Designing a nanobody against a helical face of a CopG family regulator

A helical surface that mixes charged and nonpolar side chains poses an awkward chemical problem. A binder must cover the nonpolar patches without stranding nearby charges away from water. Here the surface belongs to a CopG family transcriptional regulator from Actinomycetes, and the binder is a nanobody. All structures and binding effects below come from computation rather than measurement.

Target sequence: MAIELSDELIRLEEAAWAEQQENRLTVETAQAVQTAITAHAEATGQSRDEVEAALKKHVRHPAEGDG

Starting nanobody: QVQLQESGGGLVQPGGSLRLSCAASGSISDVIIMGWYRQTPGNQRELVATITSAGVTVYADSLKGRFTISRENAENTVYLQMNSLKPEDTAIYYCKYKDLDSSRRVRSYWGQGTQVTVSS

Modelled complex:
């Protein structure tokens, strides 16, 4: 089944990724993403690990999905 | 130009309560995280609480159950309700906002700080 992601979750991961690429990832952004992944997985009944993997693939490696 | 202004600080007796507010002026992009930090003399700023645009909250472990962060979704205003205050909560409290601009860059904004003093 396709993993469901929300725009808010995607924006949080985009922020974390942007900070990480500039070697300035902050604790507050990292904690917010981790907590949001857990909350999203619980709310949608999806596996936390699958949500995290799909989220990071969507944000960090969009060219690999090509479409 | 975005400016953040804290309010609600002051002097309170132990066991008392204060409510801090932080308001943004100027044009602010898509706010993703709002939060509160505090700092005592000689120490680094420490995280108190954060809240995301979706309402997900994170609190420092030492504050469990005494502080509540909340936000006005439409107004980019964040609040910190502080209950059961202790002398060790005495600090300058700063709000911090993060936005994600149209170029997918994160910018951080800090307030000027508001003093909270809990005196026995």
């Amino acid at each position: 089944m396709a993993i469901e992601l929300s725009d808010e979750l995607i924006r949080l991961e985009e922020a974390a990724w942007a900070e990480q690429q500039e070697n300035r990832l902050t604790v507050e952004t990292a904690q917010a993403v981790q907590t949001a992944i857990t909350a999203h997985a619980e709310a949608t009944g999806q596996s936390r690990d699958e949500v995290e993997a799909a989220l990071k693939k969507h944000v960090r490696h969009p060219a690999e999905g090509d479409g | 130009q975005v400016q953040l202004q804290e309010s609600g600080g002051g002097l309170v007796q132990p066991g008392g309560s204060l409510r801090l507010s932080c308001a943004a002026s100027g044009s602010i992009s898509d706010v993703i995280i709002m939060g509160w930090y505090r700092q005592t003399p000689g120490n680094q700023r420490e995280l108190v609480a954060t809240i995301t645009s979706a309402g997900v909250t994170v609190y420092a472990d030492s504050l469990k159950g005494r502080f509540t962060i909340s936000r006005e979704n439409a107004e980019n205003t964040v609040y910190l309700q502080m209950n059961s205050l202790k002398p060790e909560d005495t600090a300058i409290y700063y709000c911090k906002y993060k936005d994600l601009d149209s170029s997918r860059r994160v910018r951080s904004y800090w307030g000027q700080g508001t003093q909270v003093t809990v005196s026995s």

Numbering runs sequentially along each chain and follows no antibody scheme. Mutations are always in the binder, and each mutant is compared with the template, the best design so far.

We begin with I32V, A54G and S103Y. Ile32 in CDR1 rests on target Ala15, Ala54 in CDR2 on target Glu8, and Ser103 in CDR3 has no steady partner. Against the starting design, predicted binding is stronger, and this mutant becomes the template. Val32 touches target Arg11, Leu12 and Ala15, while Gly54 only grazes Glu8 and Tyr103 stays free. Smaller side chains may let the loops settle closer, although binder Asp30 loses its salt bridge to target Arg11.

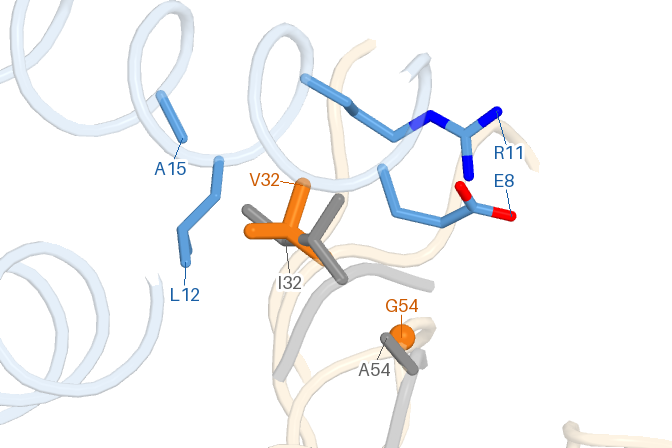
I32V and A54G near target Glu8, Arg11, Leu12 and Ala15, with old side chains gray, new ones orange and target residues blue. Each close-up shows one of several predicted models, with close polar atoms joined by dashes; a bond that most other predictions lack is treated as absent in the text.

Next come I33R, K96Y and R105K. Ile33 lies against target Leu12, Glu28 and Thr29, Lys96 forms a salt bridge with target Glu28, and Arg105 brushes target Glu22. This mutant should bind far less avidly than the template. It has no reliable pose, plausibly because a charge enters a nonpolar contact while a salt bridge disappears.

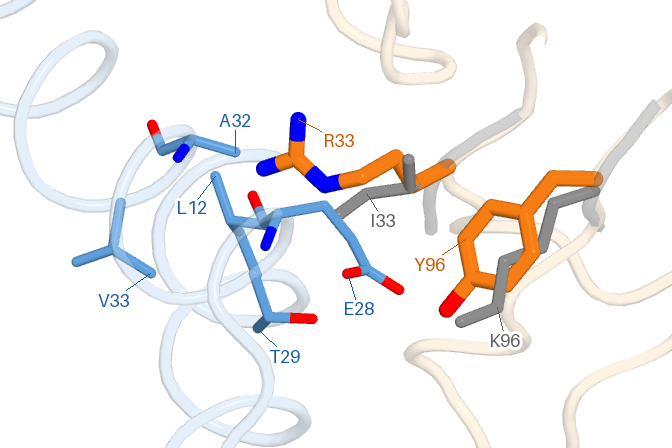
I33R and K96Y, overlaid on the earlier pose, near target Leu12, Glu28 and Thr29.

D30Y alone replaces the CDR1 aspartate that sits against target Arg11. Predicted binding improves, and the mutation is kept. Tyr30 also packs against Arg11, and binder Lys98 gains packing with target Glu19. A flat ring probably covers the long arginine side chain better than a short carboxylate does.

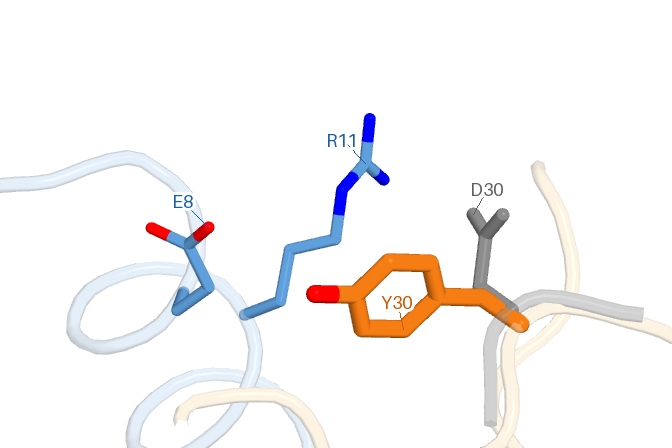
D30Y beside target Glu8 and Arg11.

Y30D with V56A reverses that step and trims a CDR2 valine resting on target Thr35 and Ala36. The model gives a large loss in affinity and no dependable pose. Since the previous template docked with Asp30, the likely culprit is V56A, which removes nonpolar bulk.

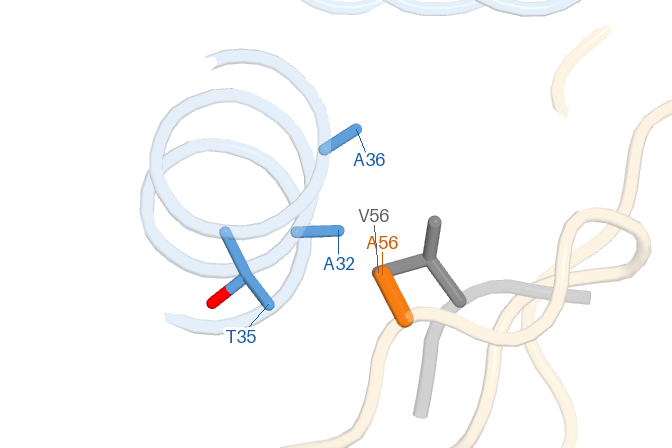
V56A near target Ala32, Thr35 and Ala36.

Y30H and S53I change the ring on target Arg11 and a CDR2 serine that skims target Glu8. By the model's reckoning, this is a weaker binder than the template. His30 makes a backbone hydrogen bond with Arg11, and Ile53 packs on Glu8. However, binder Val32, Ile33 and Leu100 each lose a contact, which suggests poorer seating overall.

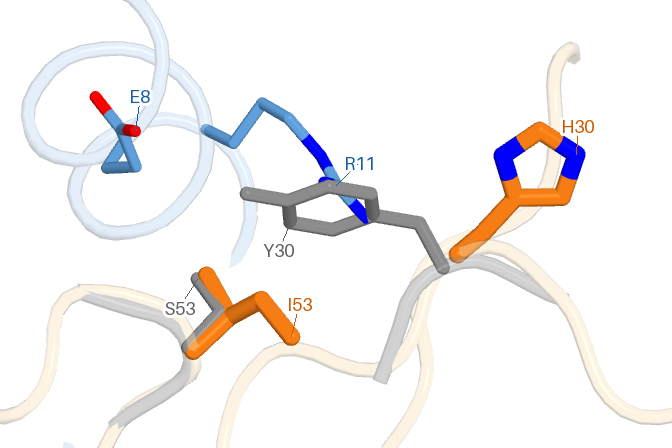
Y30H and S53I beside target Glu8 and Arg11.

L100I and S102L both lie in CDR3, where Leu100 covers target Arg11, Glu14 and Ala15 and Ser102 has no lasting contact. Together they confer essentially no change in predicted binding, so the template stays. Ile100 keeps Glu14 and Ala15 but lets go of Arg11, and Leu102 finds no partner. Small gains elsewhere may offset the loss.

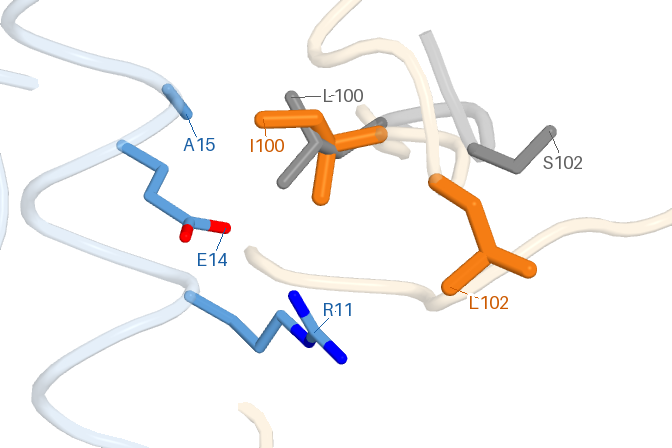
L100I and S102L, with target Arg11, Glu14 and Ala15.

I33K and V58T alter the isoleucine on target Leu12, Glu28 and Thr29 and a CDR2 valine on target Gln31 and Thr35. Predicted binding is much weaker than the template's. The model cannot place this mutant with confidence. Both mutations put polar groups where hydrocarbon was packed, so either could be responsible.

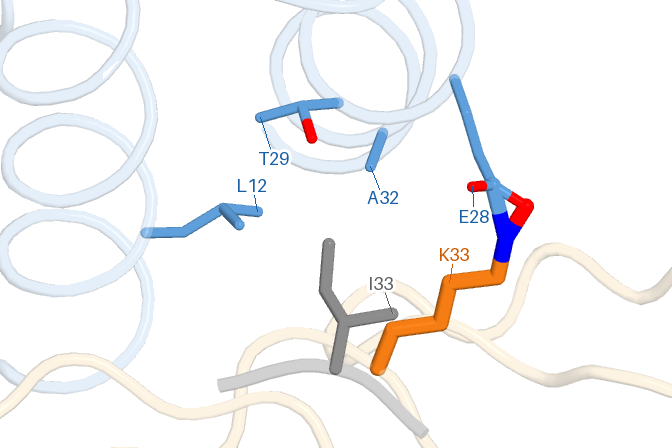
I33K near target Leu12, Glu28, Thr29 and Ala32.

Y30W, K96H and R104T replace the ring on target Arg11 and the CDR3 residues that form salt bridges with target Glu28 and Glu14. The mutant should bind far less avidly. No convincing pose emerges. Losing positive charge opposite glutamates is a plausible cause, so tryptophan itself cannot be judged.

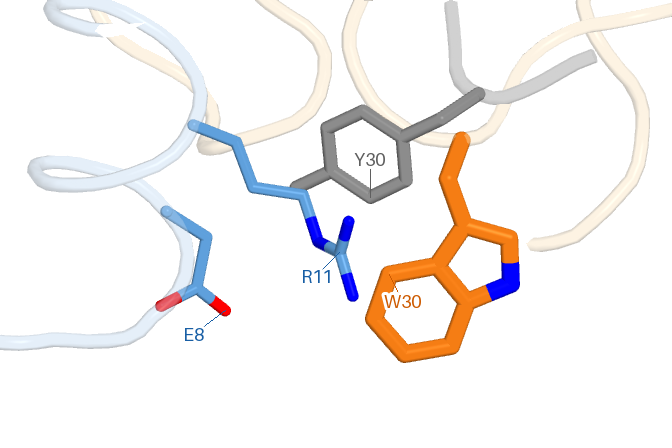
Y30W, overlaid on the earlier pose, beside target Glu8 and Arg11.

Y30E and S53Y revisit the tyrosine on target Arg11 and the serine at the edge of target Glu8. Predicted binding is about unchanged, and neither is adopted. Glu30 forms a salt bridge with Arg11 but sits near the like charge of target Glu14, while Tyr53 packs on Glu8 and Arg11. The new ring may make up for the one removed.

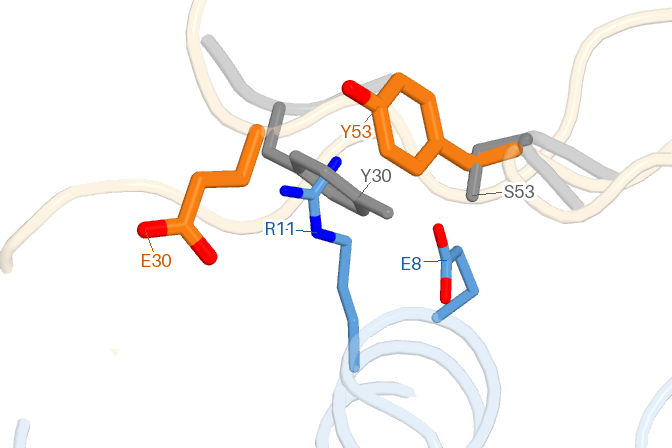
Y30E and S53Y beside target Glu8 and Arg11.

I33S and R104Q remove the isoleucine on target Leu12, Glu28 and Thr29 and the arginine paired with target Glu14. The computed result is a large loss in affinity, with no trustworthy pose. Serine probably leaves a gap, and neutral glutamine cannot make a salt bridge.

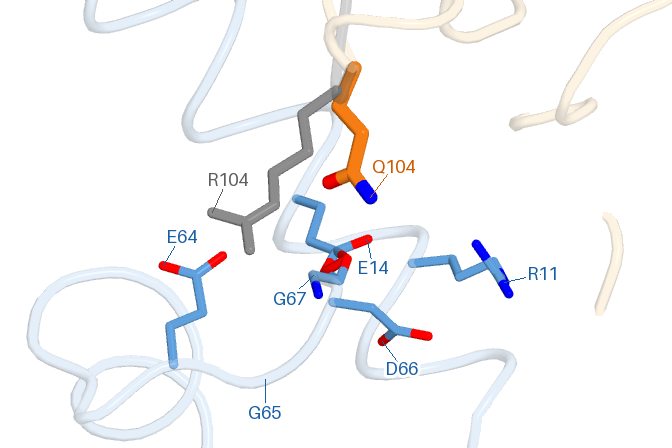
R104Q, overlaid on the earlier pose, near target Arg11 and Glu14.

Y30V, V32M and T52M change the tyrosine on target Arg11, the valine on target Arg11 and Ala15, and a CDR2 threonine on target Leu12. The model rates this a much weaker binder and cannot settle on a pose. The methionines may crowd the helix, or the lost ring may matter more.

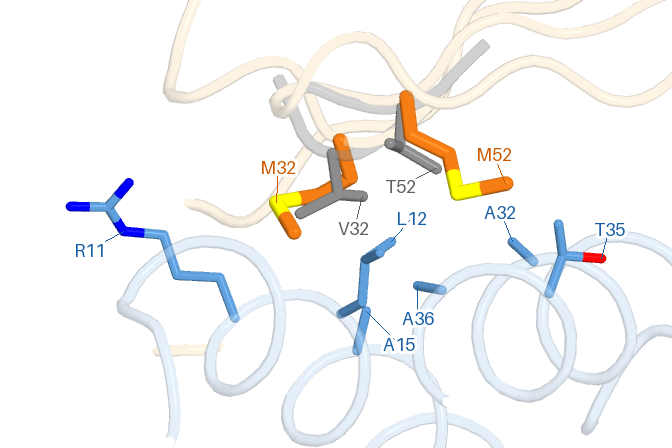
V32M and T52M near target Arg11, Leu12, Ala15 and Ala36.

G54S, K96D and L100V alter the glycine skirting target Glu8, the lysine paired with target Glu28, and the leucine over target Arg11, Glu14 and Ala15. They confer greatly diminished predicted binding, and the pose is uncertain. Asp96 would face a like charge, the most obvious of several possible causes.

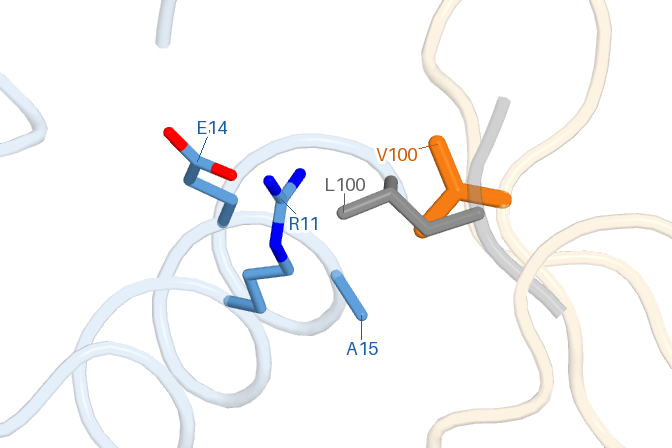
L100V, overlaid on the earlier pose, near target Arg11, Glu14 and Ala15.

L100Y alone changes that leucine over target Arg11, Glu14 and Ala15. Predicted binding is weaker than the template's. Tyr100 keeps Glu14 and Ala15 but loses Arg11. Ile100 lost the same contact in a mutant that held level, so the ring's bulk or polarity may be the real cost.

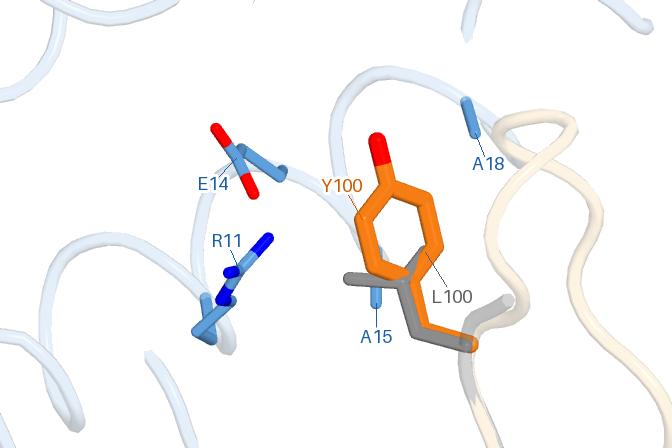
L100Y near target Arg11, Glu14, Ala15 and Ala18.

I28L and T52Y change a CDR1 isoleucine with no steady contact and the threonine on target Leu12. This mutant should bind more avidly, and it becomes the template. Tyr52 spans target Glu8, Leu12 and Ala36, and binder Val56 now reaches target Ala39, though a few contacts elsewhere lapse. Leu28 stays free, so the ring bridging the helices is the likelier contributor.

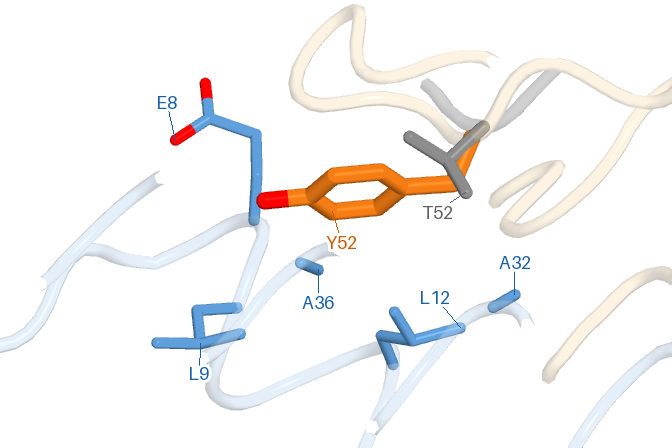
T52Y among target Glu8, Leu9, Leu12, Ala32 and Ala36.

Y30A and G54A replace the ring on target Arg11 and the glycine beside target Glu8. Predicted binding deteriorates sharply. Ala30 hardly reaches Arg11, Ala54 has no stable partner, and binder Val32, Tyr52 and Val56 each lose a contact. Uncovering the arginine and adding a methyl at 54 may both unsettle the loops.

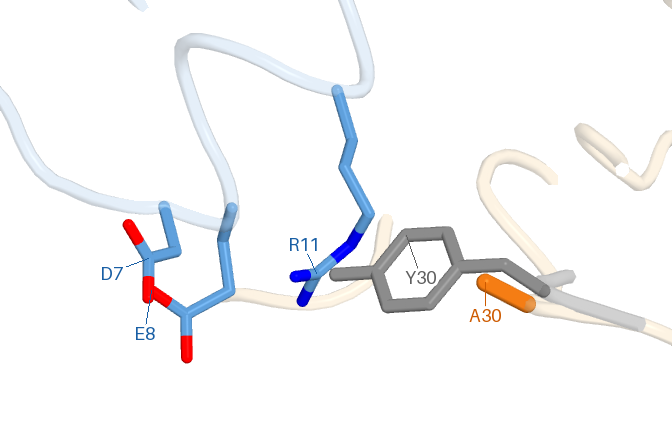
Y30A near target Asp7, Glu8 and Arg11.

Y30S and V106P alter that same ring and a CDR3 valine that packs on target Ala15 and Glu19, with a backbone hydrogen bond to target Arg24. The model returns a large loss in affinity and no credible pose. Serine offers little cover, and proline, which restricts the backbone and lacks an amide hydrogen, may distort the loop.

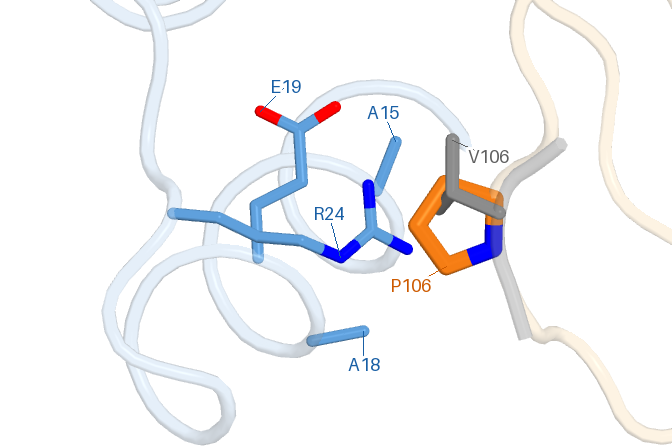
V106P near target Ala15, Ala18, Glu19 and Arg24.

Y52F, G54S and K98Q change the bridging tyrosine, the glycine by target Glu8, and a CDR3 lysine that pairs with target Glu19 and hydrogen-bonds to target Thr26 and Thr29. By the model's reckoning, this is a far weaker binder. The pose shifts: Phe52 leaves target Leu12, binder Ser53 and Ser54 hydrogen-bond to Glu8, and Gln98 only grazes the target. The new bonds apparently cannot repay the lost charge pairing and packing.

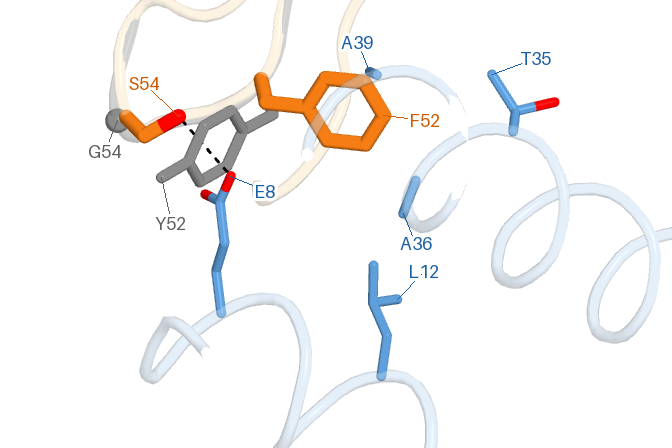
Y52F and G54S, with the old binder overlaid on the new pose, near target Glu8, Leu12, Thr35, Ala36 and Ala39.

Y30D, V32I and Y52T restore starting residues where the template covers target Glu8, Arg11, Leu12, Ala15 and Ala36. They confer diminished predicted binding. Asp30 makes a salt bridge with Arg11, but Ile32 touches only Ala15 and Thr52 only Leu12. Broad packing seems worth more here than that salt bridge.

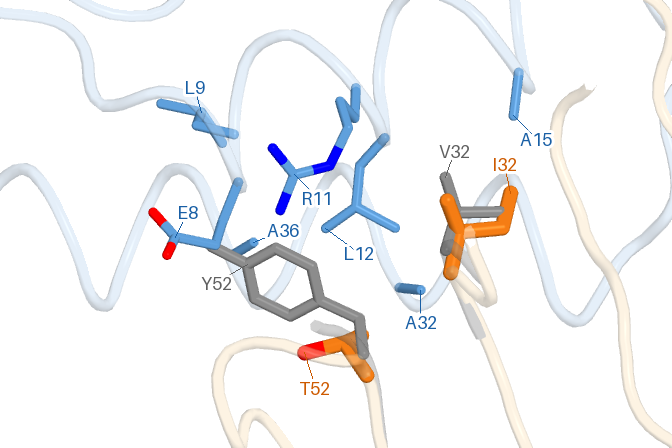
Y52T and V32I near target Glu8, Arg11, Leu12, Ala15 and Ala36.

T50S and T57S each remove a methyl from CDR2, where Thr50 rests on target Glu28 and Thr57 brushes target Thr35. Predicted binding is stronger, and both are kept. Ser50 has no steady contact and Ser57 still only brushes Thr35, so the contacts do not explain the gain.

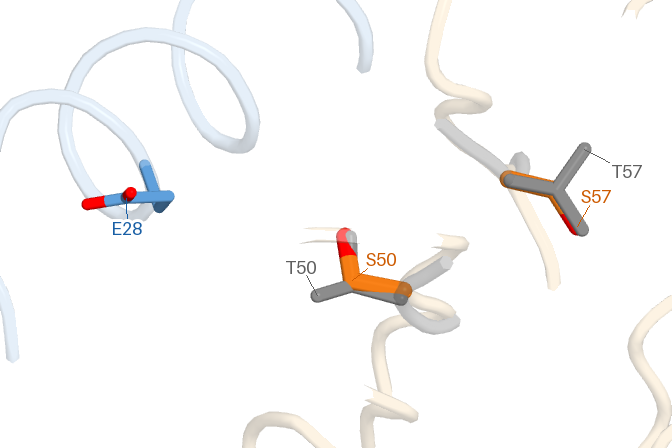
T50S and T57S, with target Glu28.

This mutant is the best overall, with a confidently modelled interface and predicted binding far better than the start. It carries I28L, D30Y, I32V, T50S, T52Y, A54G, T57S and S103Y.

Final nanobody: QVQLQESGGGLVQPGGSLRLSCAASGSLSYVVIMGWYRQTPGNQRELVASIYSGGVSVYADSLKGRFTISRENAENTVYLQMNSLKPEDTAIYYCKYKDLDSYRRVRSYWGQGTQVTVSS

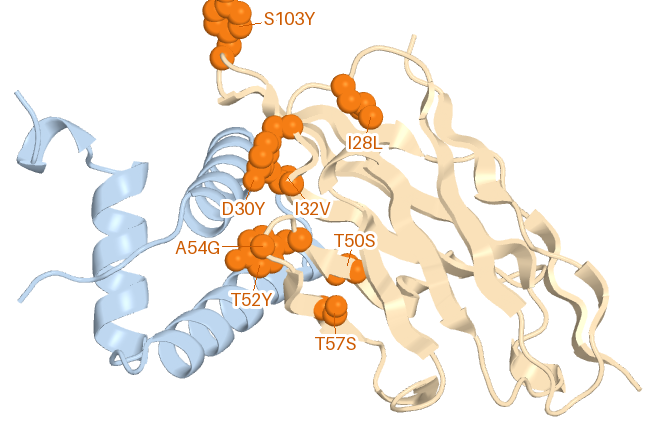
The final complex, with the target pale blue, the binder pale orange and side chains that differ from the start as orange spheres.

The predictions favor broad packing across this target's helices. In the binder, that means tyrosine at 30 against target Arg11, tyrosine at 52 across target Glu8, Leu12 and Ala36, and room left by glycine at 54. Aliphatic side chains fill in the rest: Val32 and Leu100 over target Arg11 and Ala15, Ile33 on target Leu12 and Thr29, Val56 and Val58 around target Thr35, and Val106 on target Ala15 and Glu19.

They also favor positive charge facing the glutamates, with binder Lys98 at target Glu19 and Arg104 at target Glu14. Lys96 seems worth keeping too, although its salt bridge is absent from the final model. They disfavor small residues at 30 and 56, polar ones at 33, tyrosine at 100, proline at 106 and removal of those charges, though most of these warnings come from mutants carrying several mutations at once.